The target is an AMP-binding protein from Bacillota, possibly a single domain of it.

Target sequence: MVDIFEEQVRKNPNNIAVIYEKERLTYRELNEKANILAQKLRGMGIKPDDFVAIAAQKSLEMVIGILGVIKAGGAYVPIDPKYPQERILYILSDCKPKSFINI

Starting minibinder sequence: QEEPLGDADPDRFEDAPYLVLQMRFDDDDEDEDDEDDGIKMFFNSFGAFKLIARAVLALGISVEVRKFKSEADQLAYKRRWIERADRLERERQQ

All structures here are computed, and every effect on binding is a prediction drawn from them rather than a measurement.

## Design 1

On the matter of p.Ile39Met/p.Met41Ile/p.Phe42Trp/p.Ser45Gln, predicted binding suffers relative to the starting sequence, our first baseline. In the binder's second strand, Met39 keeps isoleucine's contacts with target Tyr20, Ser59 and Val63 and adds Val18 and Leu60. Binder Ile41 and Trp42 retain their predecessors' partners, and loop residue Gln45 settles against target Ile4. These contacts do not explain the decline.

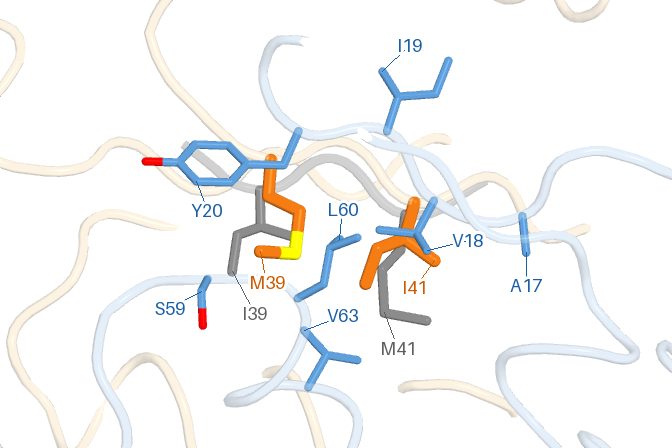
Binder p.Ile39Met/p.Met41Ile near target Val18, Tyr20 and Val63, with old side chains gray, new ones orange and target residues blue. Only one of the repeated predictions is pictured each time, with dashes for its possible hydrogen bonds; the text counts only contacts that most of the models share.

## Design 2

The substitution p.Ile39Arg renders the binder far less potent in the prediction. Arg39 hydrogen-bonds to target Tyr20 but gives up Ser59 and Val63. The pose shifts, breaking the backbone hydrogen bonds from binder Lys40 to target Ile19 and from binder Phe42 to target Ala17 and Tyr27. A long, charged side chain probably cannot occupy this largely nonpolar site without disrupting the strand pairing.

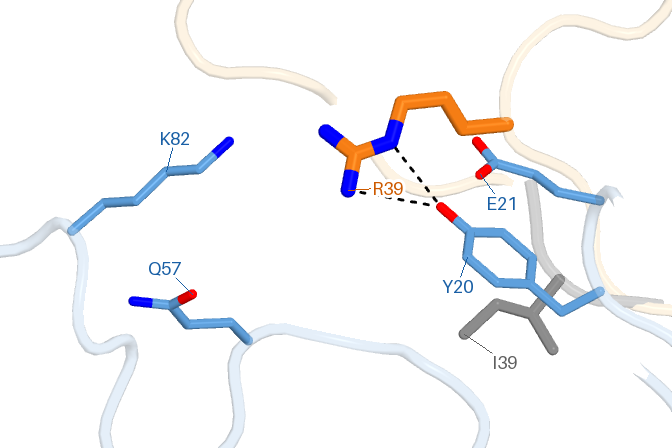
Binder p.Ile39Arg near target Tyr20, Glu21 and Gln57, with the old binder laid onto the new pose.

## Design 3

Versus the baseline, the p.Asp29Glu variant is predicted to bind about equally well. This binder loop position keeps its negative charge, and neither side chain makes lasting contact with the target. The baseline stays.

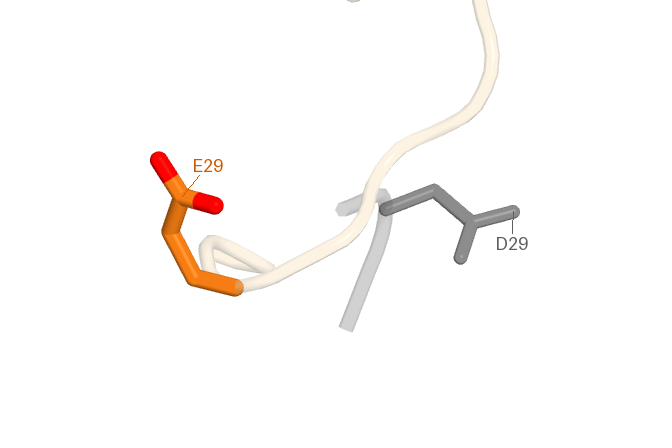
Binder p.Asp29Glu, with the old binder laid onto the new pose and no target residue close enough to draw.

## Design 4

Modeled binding with p.Ser45Arg/p.Lys78Arg/p.Ala85Ser/p.Glu89Tyr worsens. Binder Arg45 forms a salt bridge with target Glu7 but approaches the like charge of target Lys11. In the binder's second helix, Arg78 loses lysine's hydrogen bond to the target Ile16 backbone. Binder Ser85 trades packing against target Lys22 for hydrogen bonds to the Glu21 and Lys22 backbone and to Arg24, while binder Tyr89 remains peripheral. The new polar contacts may not repay the losses and the cost of shedding water.

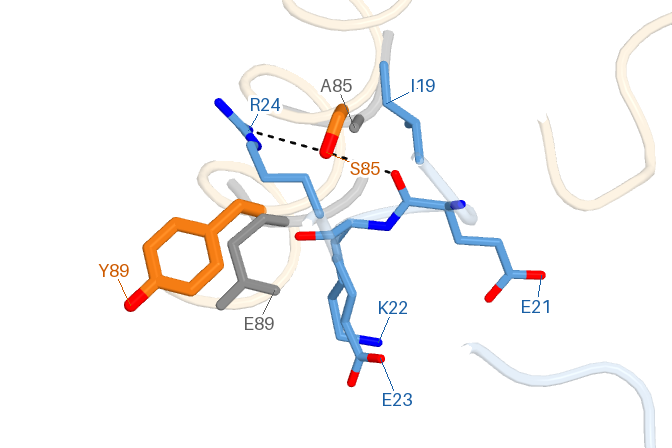
Binder p.Ala85Ser/p.Glu89Tyr near target Glu21, Lys22 and Arg24.

## Design 5

On the matter of p.Phe25Tyr/p.Ile52Arg/p.Trp81Phe/p.Arg92Gln, predicted binding suffers badly. Binder Tyr25 still rests against target Lys58 and Met62, and binder Phe81 against target Ile19. Binder Gln92 replaces a like-charge encounter with target Lys22 by a hydrogen bond. Arg52, in the binder's first helix, brings charge against the nonpolar target Leu67, a plausible liability that this combination cannot isolate.

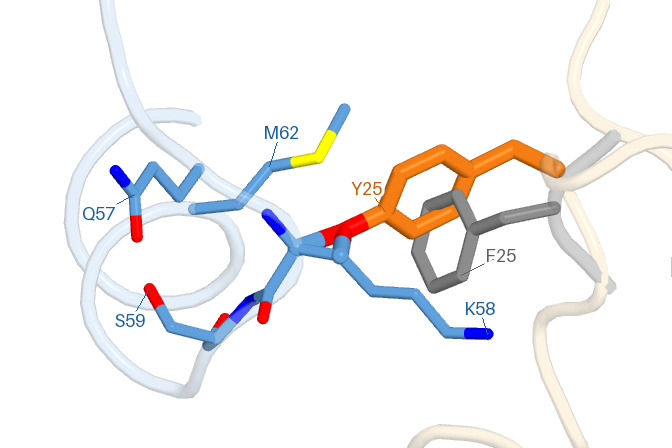
Binder p.Phe25Tyr near target Lys58, Ser59 and Met62.

## Design 6

The substitution p.Ile39Phe renders the binder less potent in the model. The ring keeps target Tyr20 and Val63, gains Val18 and Lys58, and loses Ser59. Hydrophobicity alone thus seems insufficient at binder position 39, where the compact, branched shape of isoleucine may fit better.

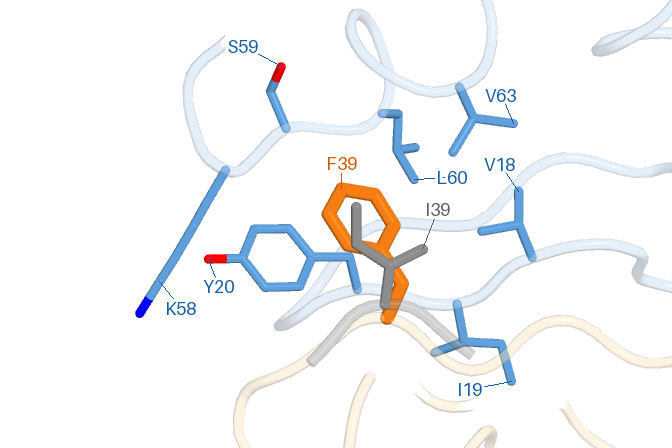
Binder p.Ile39Phe near target Val18, Tyr20, Lys58 and Val63.

## Design 7

Versus the baseline, the p.Phe43Asp/p.Ala55Ser/p.Ala85Ile/p.Glu89Ala variant is predicted to be much the weaker binder. Binder Asp43 and Ala89 lose their predecessors' faint target contacts, binder Ser55 puts a hydroxyl near target Ile66 and Ile70, and binder Ile85 only skims target Lys22, where alanine nestled. Elsewhere, binder Phe49 gains packing, but binder Met41, Leu59 and Leu88 lose target Val63, Ile66 and Glu21, respectively. Substitutions at the margins apparently disturb the central packing.

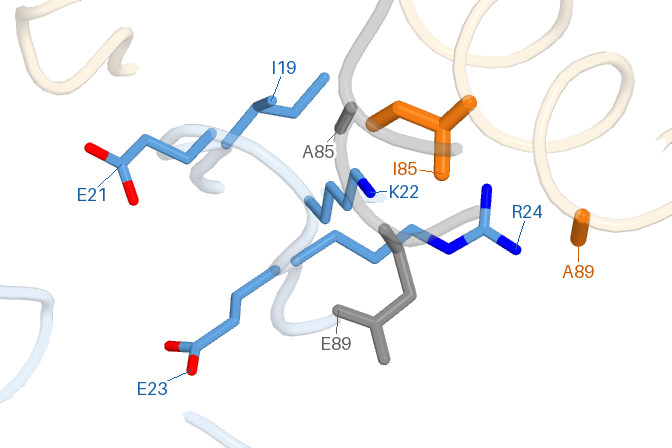
Binder p.Ala85Ile/p.Glu89Ala near target Glu21, Lys22 and Arg24.

## Design 8

Predicted binding with p.Asp11Glu holds, and the baseline is unchanged. This binder loop residue has no steady partner on the target in either form, so lengthening the acid probably matters little.

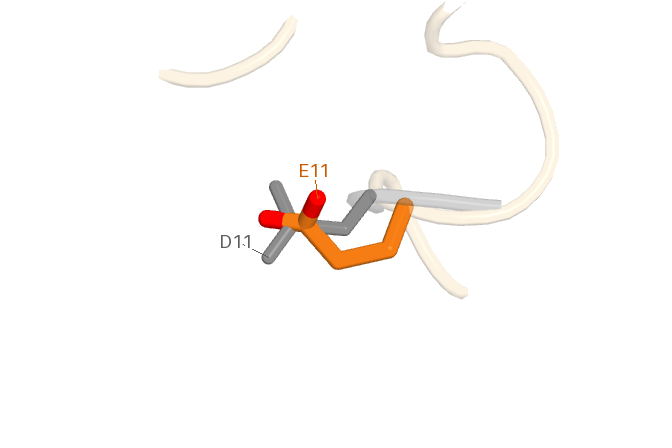
Binder p.Asp11Glu, with no target residue near enough to show.

## Design 9

On the matter of p.Ile39Leu/p.Leu51Glu/p.Leu59Tyr/p.Lys78Phe, computed binding suffers severely. No reliable pose emerges, so new contacts cannot be read. In the baseline, binder Ile39 sits against target Tyr20, Ser59 and Val63, binder Leu51 against target Met1, and binder Leu59 against target Ile66, Tyr76 and Pro78. Binder Lys78 hydrogen-bonds to the target Ile16 backbone, which a phenylalanine side chain cannot do. Any of these changes could contribute.

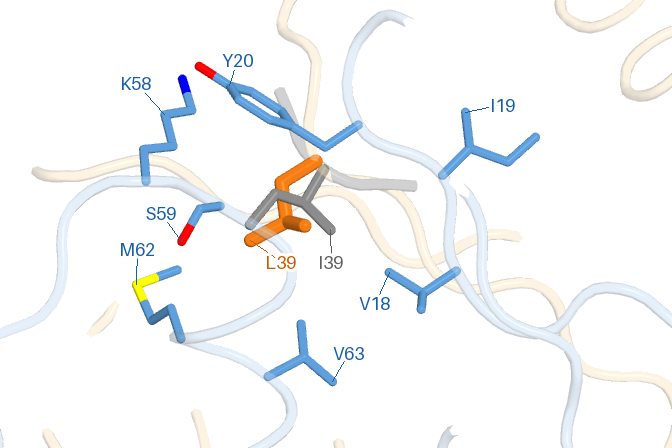
Binder p.Ile39Leu near target Tyr20, Ser59 and Val63.

## Design 10

The substitution p.Gly47Ala renders the binder neither more nor less potent in the prediction, and is not retained. Alanine generally favors a helix more than glycine does, but both merely graze target Ile4 from the binder's first helix. A new contact between binder Met23 and target Val63 brings no evident gain.

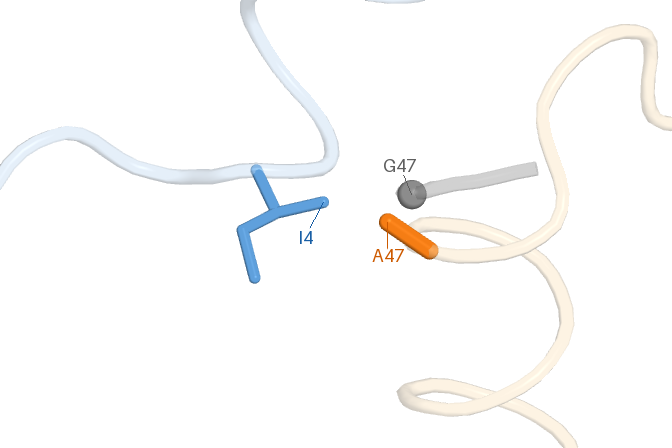
Binder p.Gly47Ala beside target Ile4.

## Design 11

Versus the baseline, the p.Leu51Arg variant is probably an equally good binder, according to the model. This first-helix residue leaves target Met1 and only brushes Ile70, while binder Met41 exchanges target Val18 for Phe5. The leucine contact seems dispensable, perhaps because position 51 lies at the rim, where a charge can reach water. Leucine stays in the baseline.

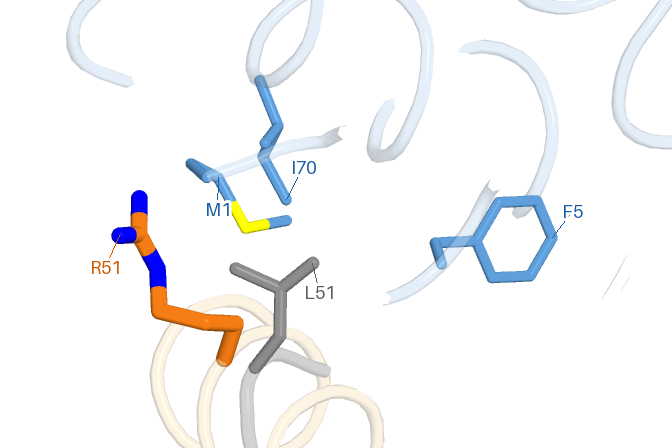
Binder p.Leu51Arg near target Met1, Phe5 and Ile70.

## Design 12

Predicted binding with p.Phe42Asn worsens. Binder Asn42 preserves the backbone hydrogen bonds to target Ala17 and Tyr27, and its side chain adds a hydrogen bond to Tyr27. However, the ring's packing against target Ile19 disappears. Although binder Lys40 now leans on Ile19, the result suggests that an aromatic cover is worth more here than the new polar contact.

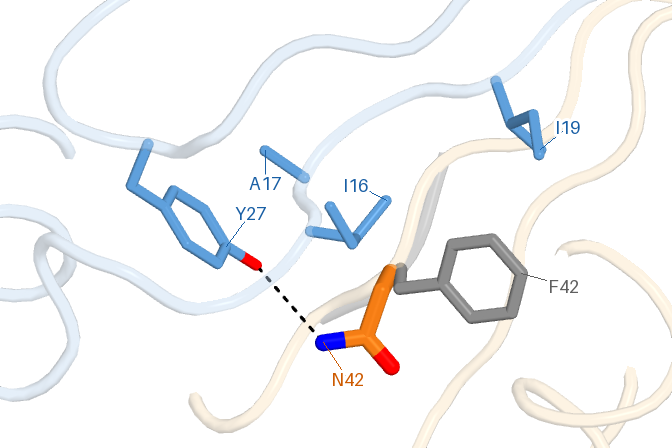
Binder p.Phe42Asn near target Ala17, Ile19 and Tyr27.

## Design 13

On the matter of p.Met23Lys/p.Asn44Thr/p.Ile61Val/p.Arg84Leu, modeled binding suffers. Binder positions 23, 61 and 84 lose their light contacts with target Val63, Met62 and Glu21, respectively, and binder Thr44 no longer reaches target Tyr27. Binder Ile39 also moves from target Val63 to Met62. Small losses may add up, though no single cause can be assigned.

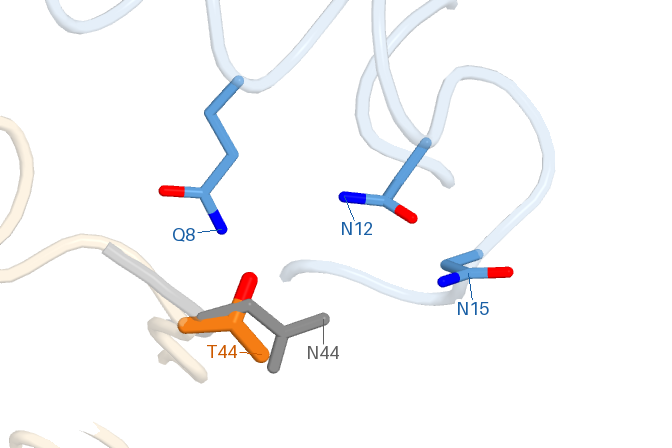
Binder p.Asn44Thr near target Gln8, Asn12 and Asn15.

## Design 14

The combination p.Asp37Gly/p.Gly38Leu/p.Phe42Tyr/p.Ile52Met renders the binder more potent in the prediction, and becomes the baseline. In the binder loop before the second strand, Gly37 makes a backbone hydrogen bond to target Lys58, where aspartate had no steady contact, and Leu38 adds a light touch on Lys58. Binder Tyr42 keeps the strand pairing and the ring against target Ile19. Binder Met52 reaches target Ile66 as well as Leu67, and binder Arg84 gains a salt bridge with target Glu21. Glycine's flexibility and methionine's reach may both help, but their contributions cannot be separated.

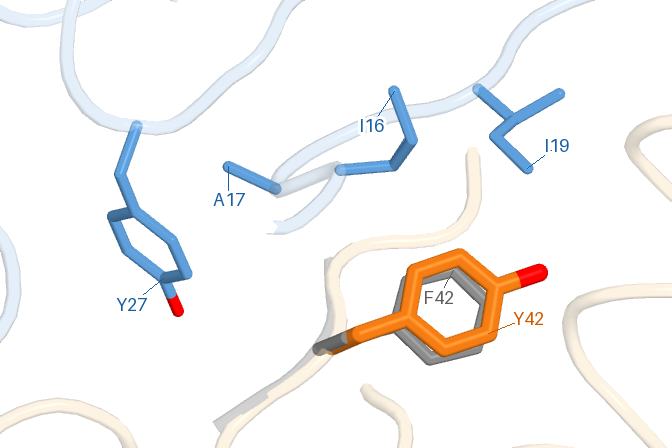
Binder p.Phe42Tyr near target Ala17, Ile19 and Tyr27.

## Design 15

Versus the new baseline, the p.Ala55Met/p.Leu59Phe/p.Asp86Val/p.Arg92Gly variant is predicted to be the weaker binder. Binder Met55 presses on target Ile70, while binder Phe59 exchanges target Ile66 for Met62 and keeps Tyr76 and Pro78. Binder Val86 forfeits the salt bridge to target Arg24, although binder Glu89 takes it up, and binder Gly92 leaves target Lys22. Binder Asn44 also loses its hydrogen bond to target Gln8. Crowding along the first helix is one possible cause.

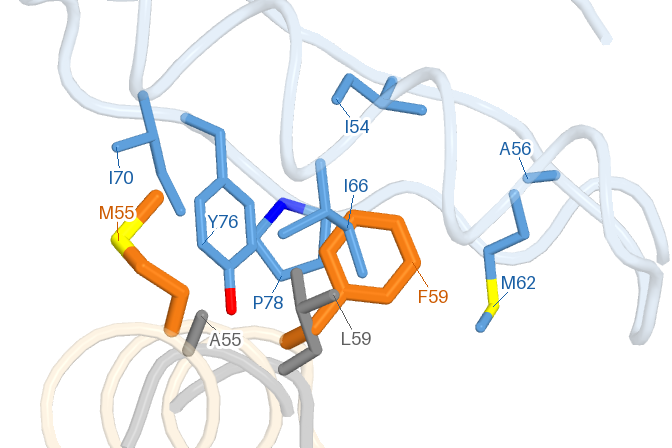
Binder p.Ala55Met/p.Leu59Phe near target Met62, Ile70, Tyr76 and Pro78.

## Design 16

Predicted binding with p.Asn44Ala/p.Ser45Val/p.Trp81Ile/p.Ile82Lys worsens sharply, and the model finds no dependable placement. Binder Ala44 cannot make asparagine's hydrogen bond to target Gln8, and binder Lys82 would put positive charge near target Arg24. Binder Ser45 and Trp81 touch the target only lightly in the baseline, though replacing them could also affect the binder's fold. The cause remains uncertain.

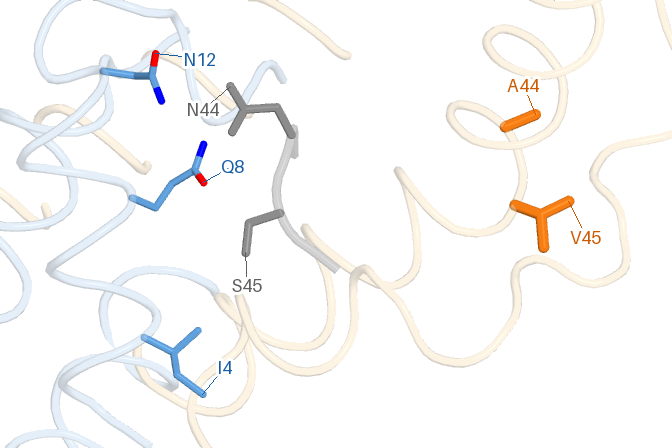
Binder p.Asn44Ala/p.Ser45Val near target Ile4, Gln8 and Asn12, with the variant laid onto the earlier design's pose.

## Design 17

On the matter of p.Ile82Glu, predicted binding is essentially unaffected, and the baseline stands. In the binder's second helix, both side chains lie at the fringe of target Ile16, Ile19 and Arg24. Glutamate forms no salt bridge with that arginine, and such loose contact probably explains why the charge is tolerated.

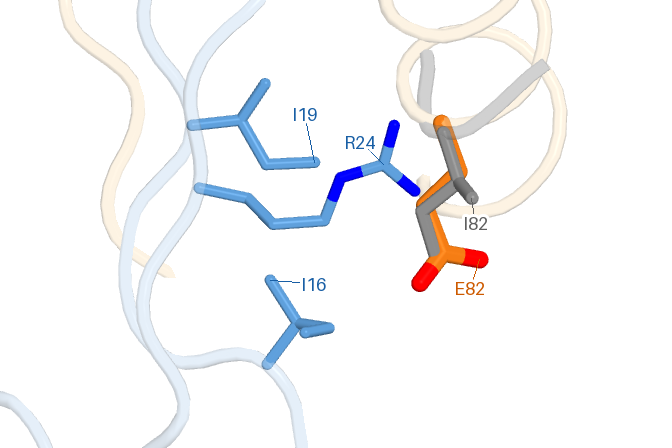
Binder p.Ile82Glu near target Ile16, Ile19 and Arg24.

## Design 18

The combination p.Met41Ala/p.Ser45Leu/p.Leu59Ala/p.Asp86Val renders the binder far less potent in the model, leaving no trustworthy pose. The alanines shorten binder Met41, which meets target Val18 and Val63, and binder Leu59, which meets target Ile66, Tyr76 and Pro78. Binder Val86 cannot pair with the charge of target Arg24, and binder Leu45 enlarges a marginal loop residue. This design alone cannot show which change matters.

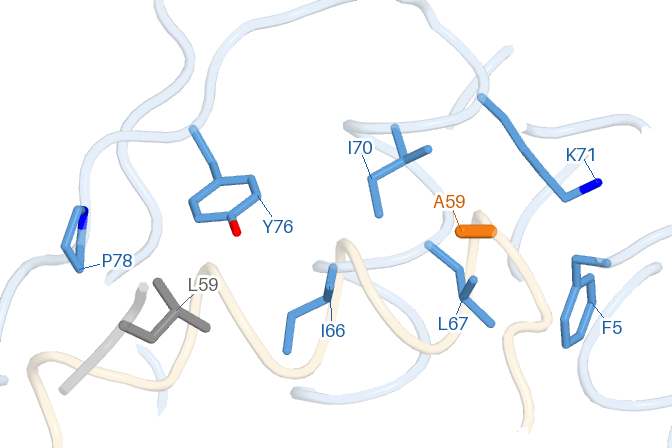
Binder p.Leu59Ala near target Ile66, Tyr76 and Pro78, with the variant laid onto the earlier design's pose.

## Design 19

Versus the baseline, the p.Leu59Ala variant is predicted to be the stronger binder, and it is carried forward. Binder Ala59 keeps target Tyr76 but releases Ile66 and Pro78. Binder Met52 and Ile61 lose target Leu67 and Met62, respectively, while binder Ala55 closes onto target Ile70. The smaller side chain may let the first helix seat more comfortably. The collapse of design 18 therefore probably arises from its other substitutions or their combination with this one.

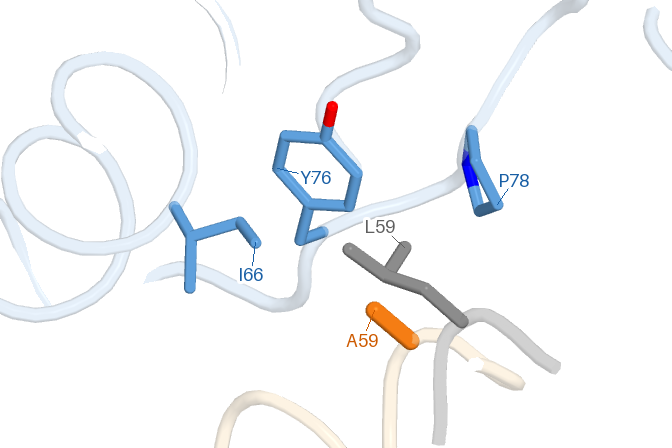
Binder p.Leu59Ala near target Ile66, Tyr76 and Pro78.

## The resulting binder

Design 19 is the best overall, with a confidently modeled interface and better predicted binding than the start. It carries p.Asp37Gly/p.Gly38Leu/p.Phe42Tyr/p.Ile52Met/p.Leu59Ala.

Final sequence: QEEPLGDADPDRFEDAPYLVLQMRFDDDDEDEDDEDGLIKMYFNSFGAFKLMARAVLAAGISVEVRKFKSEADQLAYKRRWIERADRLERERQQ

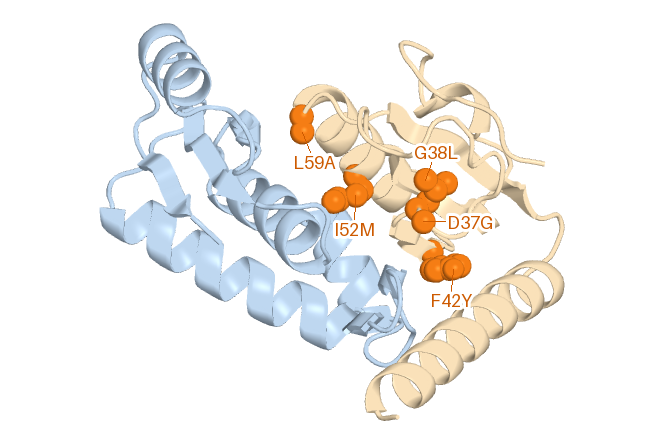
The final complex, with the target pale blue, the binder pale orange and side chains that differ from the start as orange spheres.

## What the target wants

The predictions favor a binder strand whose Lys40 and Tyr42 pair, backbone to backbone, with target Ile19 and Ala17. They favor isoleucine at binder position 39, against target Tyr20 and Val63, and an aromatic ring at 42, over target Ile19. Binder Met41 covers target Val18 and Val63, although it is never varied alone.

Along the binder's first helix, the favored design offers flexible, nonpolar Met52 to target Ile66, and small alanines at 55 and 59 to target Ile70 and Tyr76. Only the preference at 59 is shown by a single substitution.

Around this core, binder Phe25, Asp28 and Gly37 engage target Lys58, and binder Asn44 and Lys78 hydrogen-bond to target Gln8 and the Ile16 backbone. Binder Arg84 and Asp86 complement the charges of target Glu21 and Arg24. Binder positions 11, 29, 47, 51 and 82 tolerate the single substitutions tried.

The predictions argue against arginine or phenylalanine at binder position 39 and against trading the ring at 42 for a small polar group. Less directly, they discourage charge at 52 and bulk at 55 and 59. They appear to reward a close fit that preserves the strand pairing more than added contacts as such.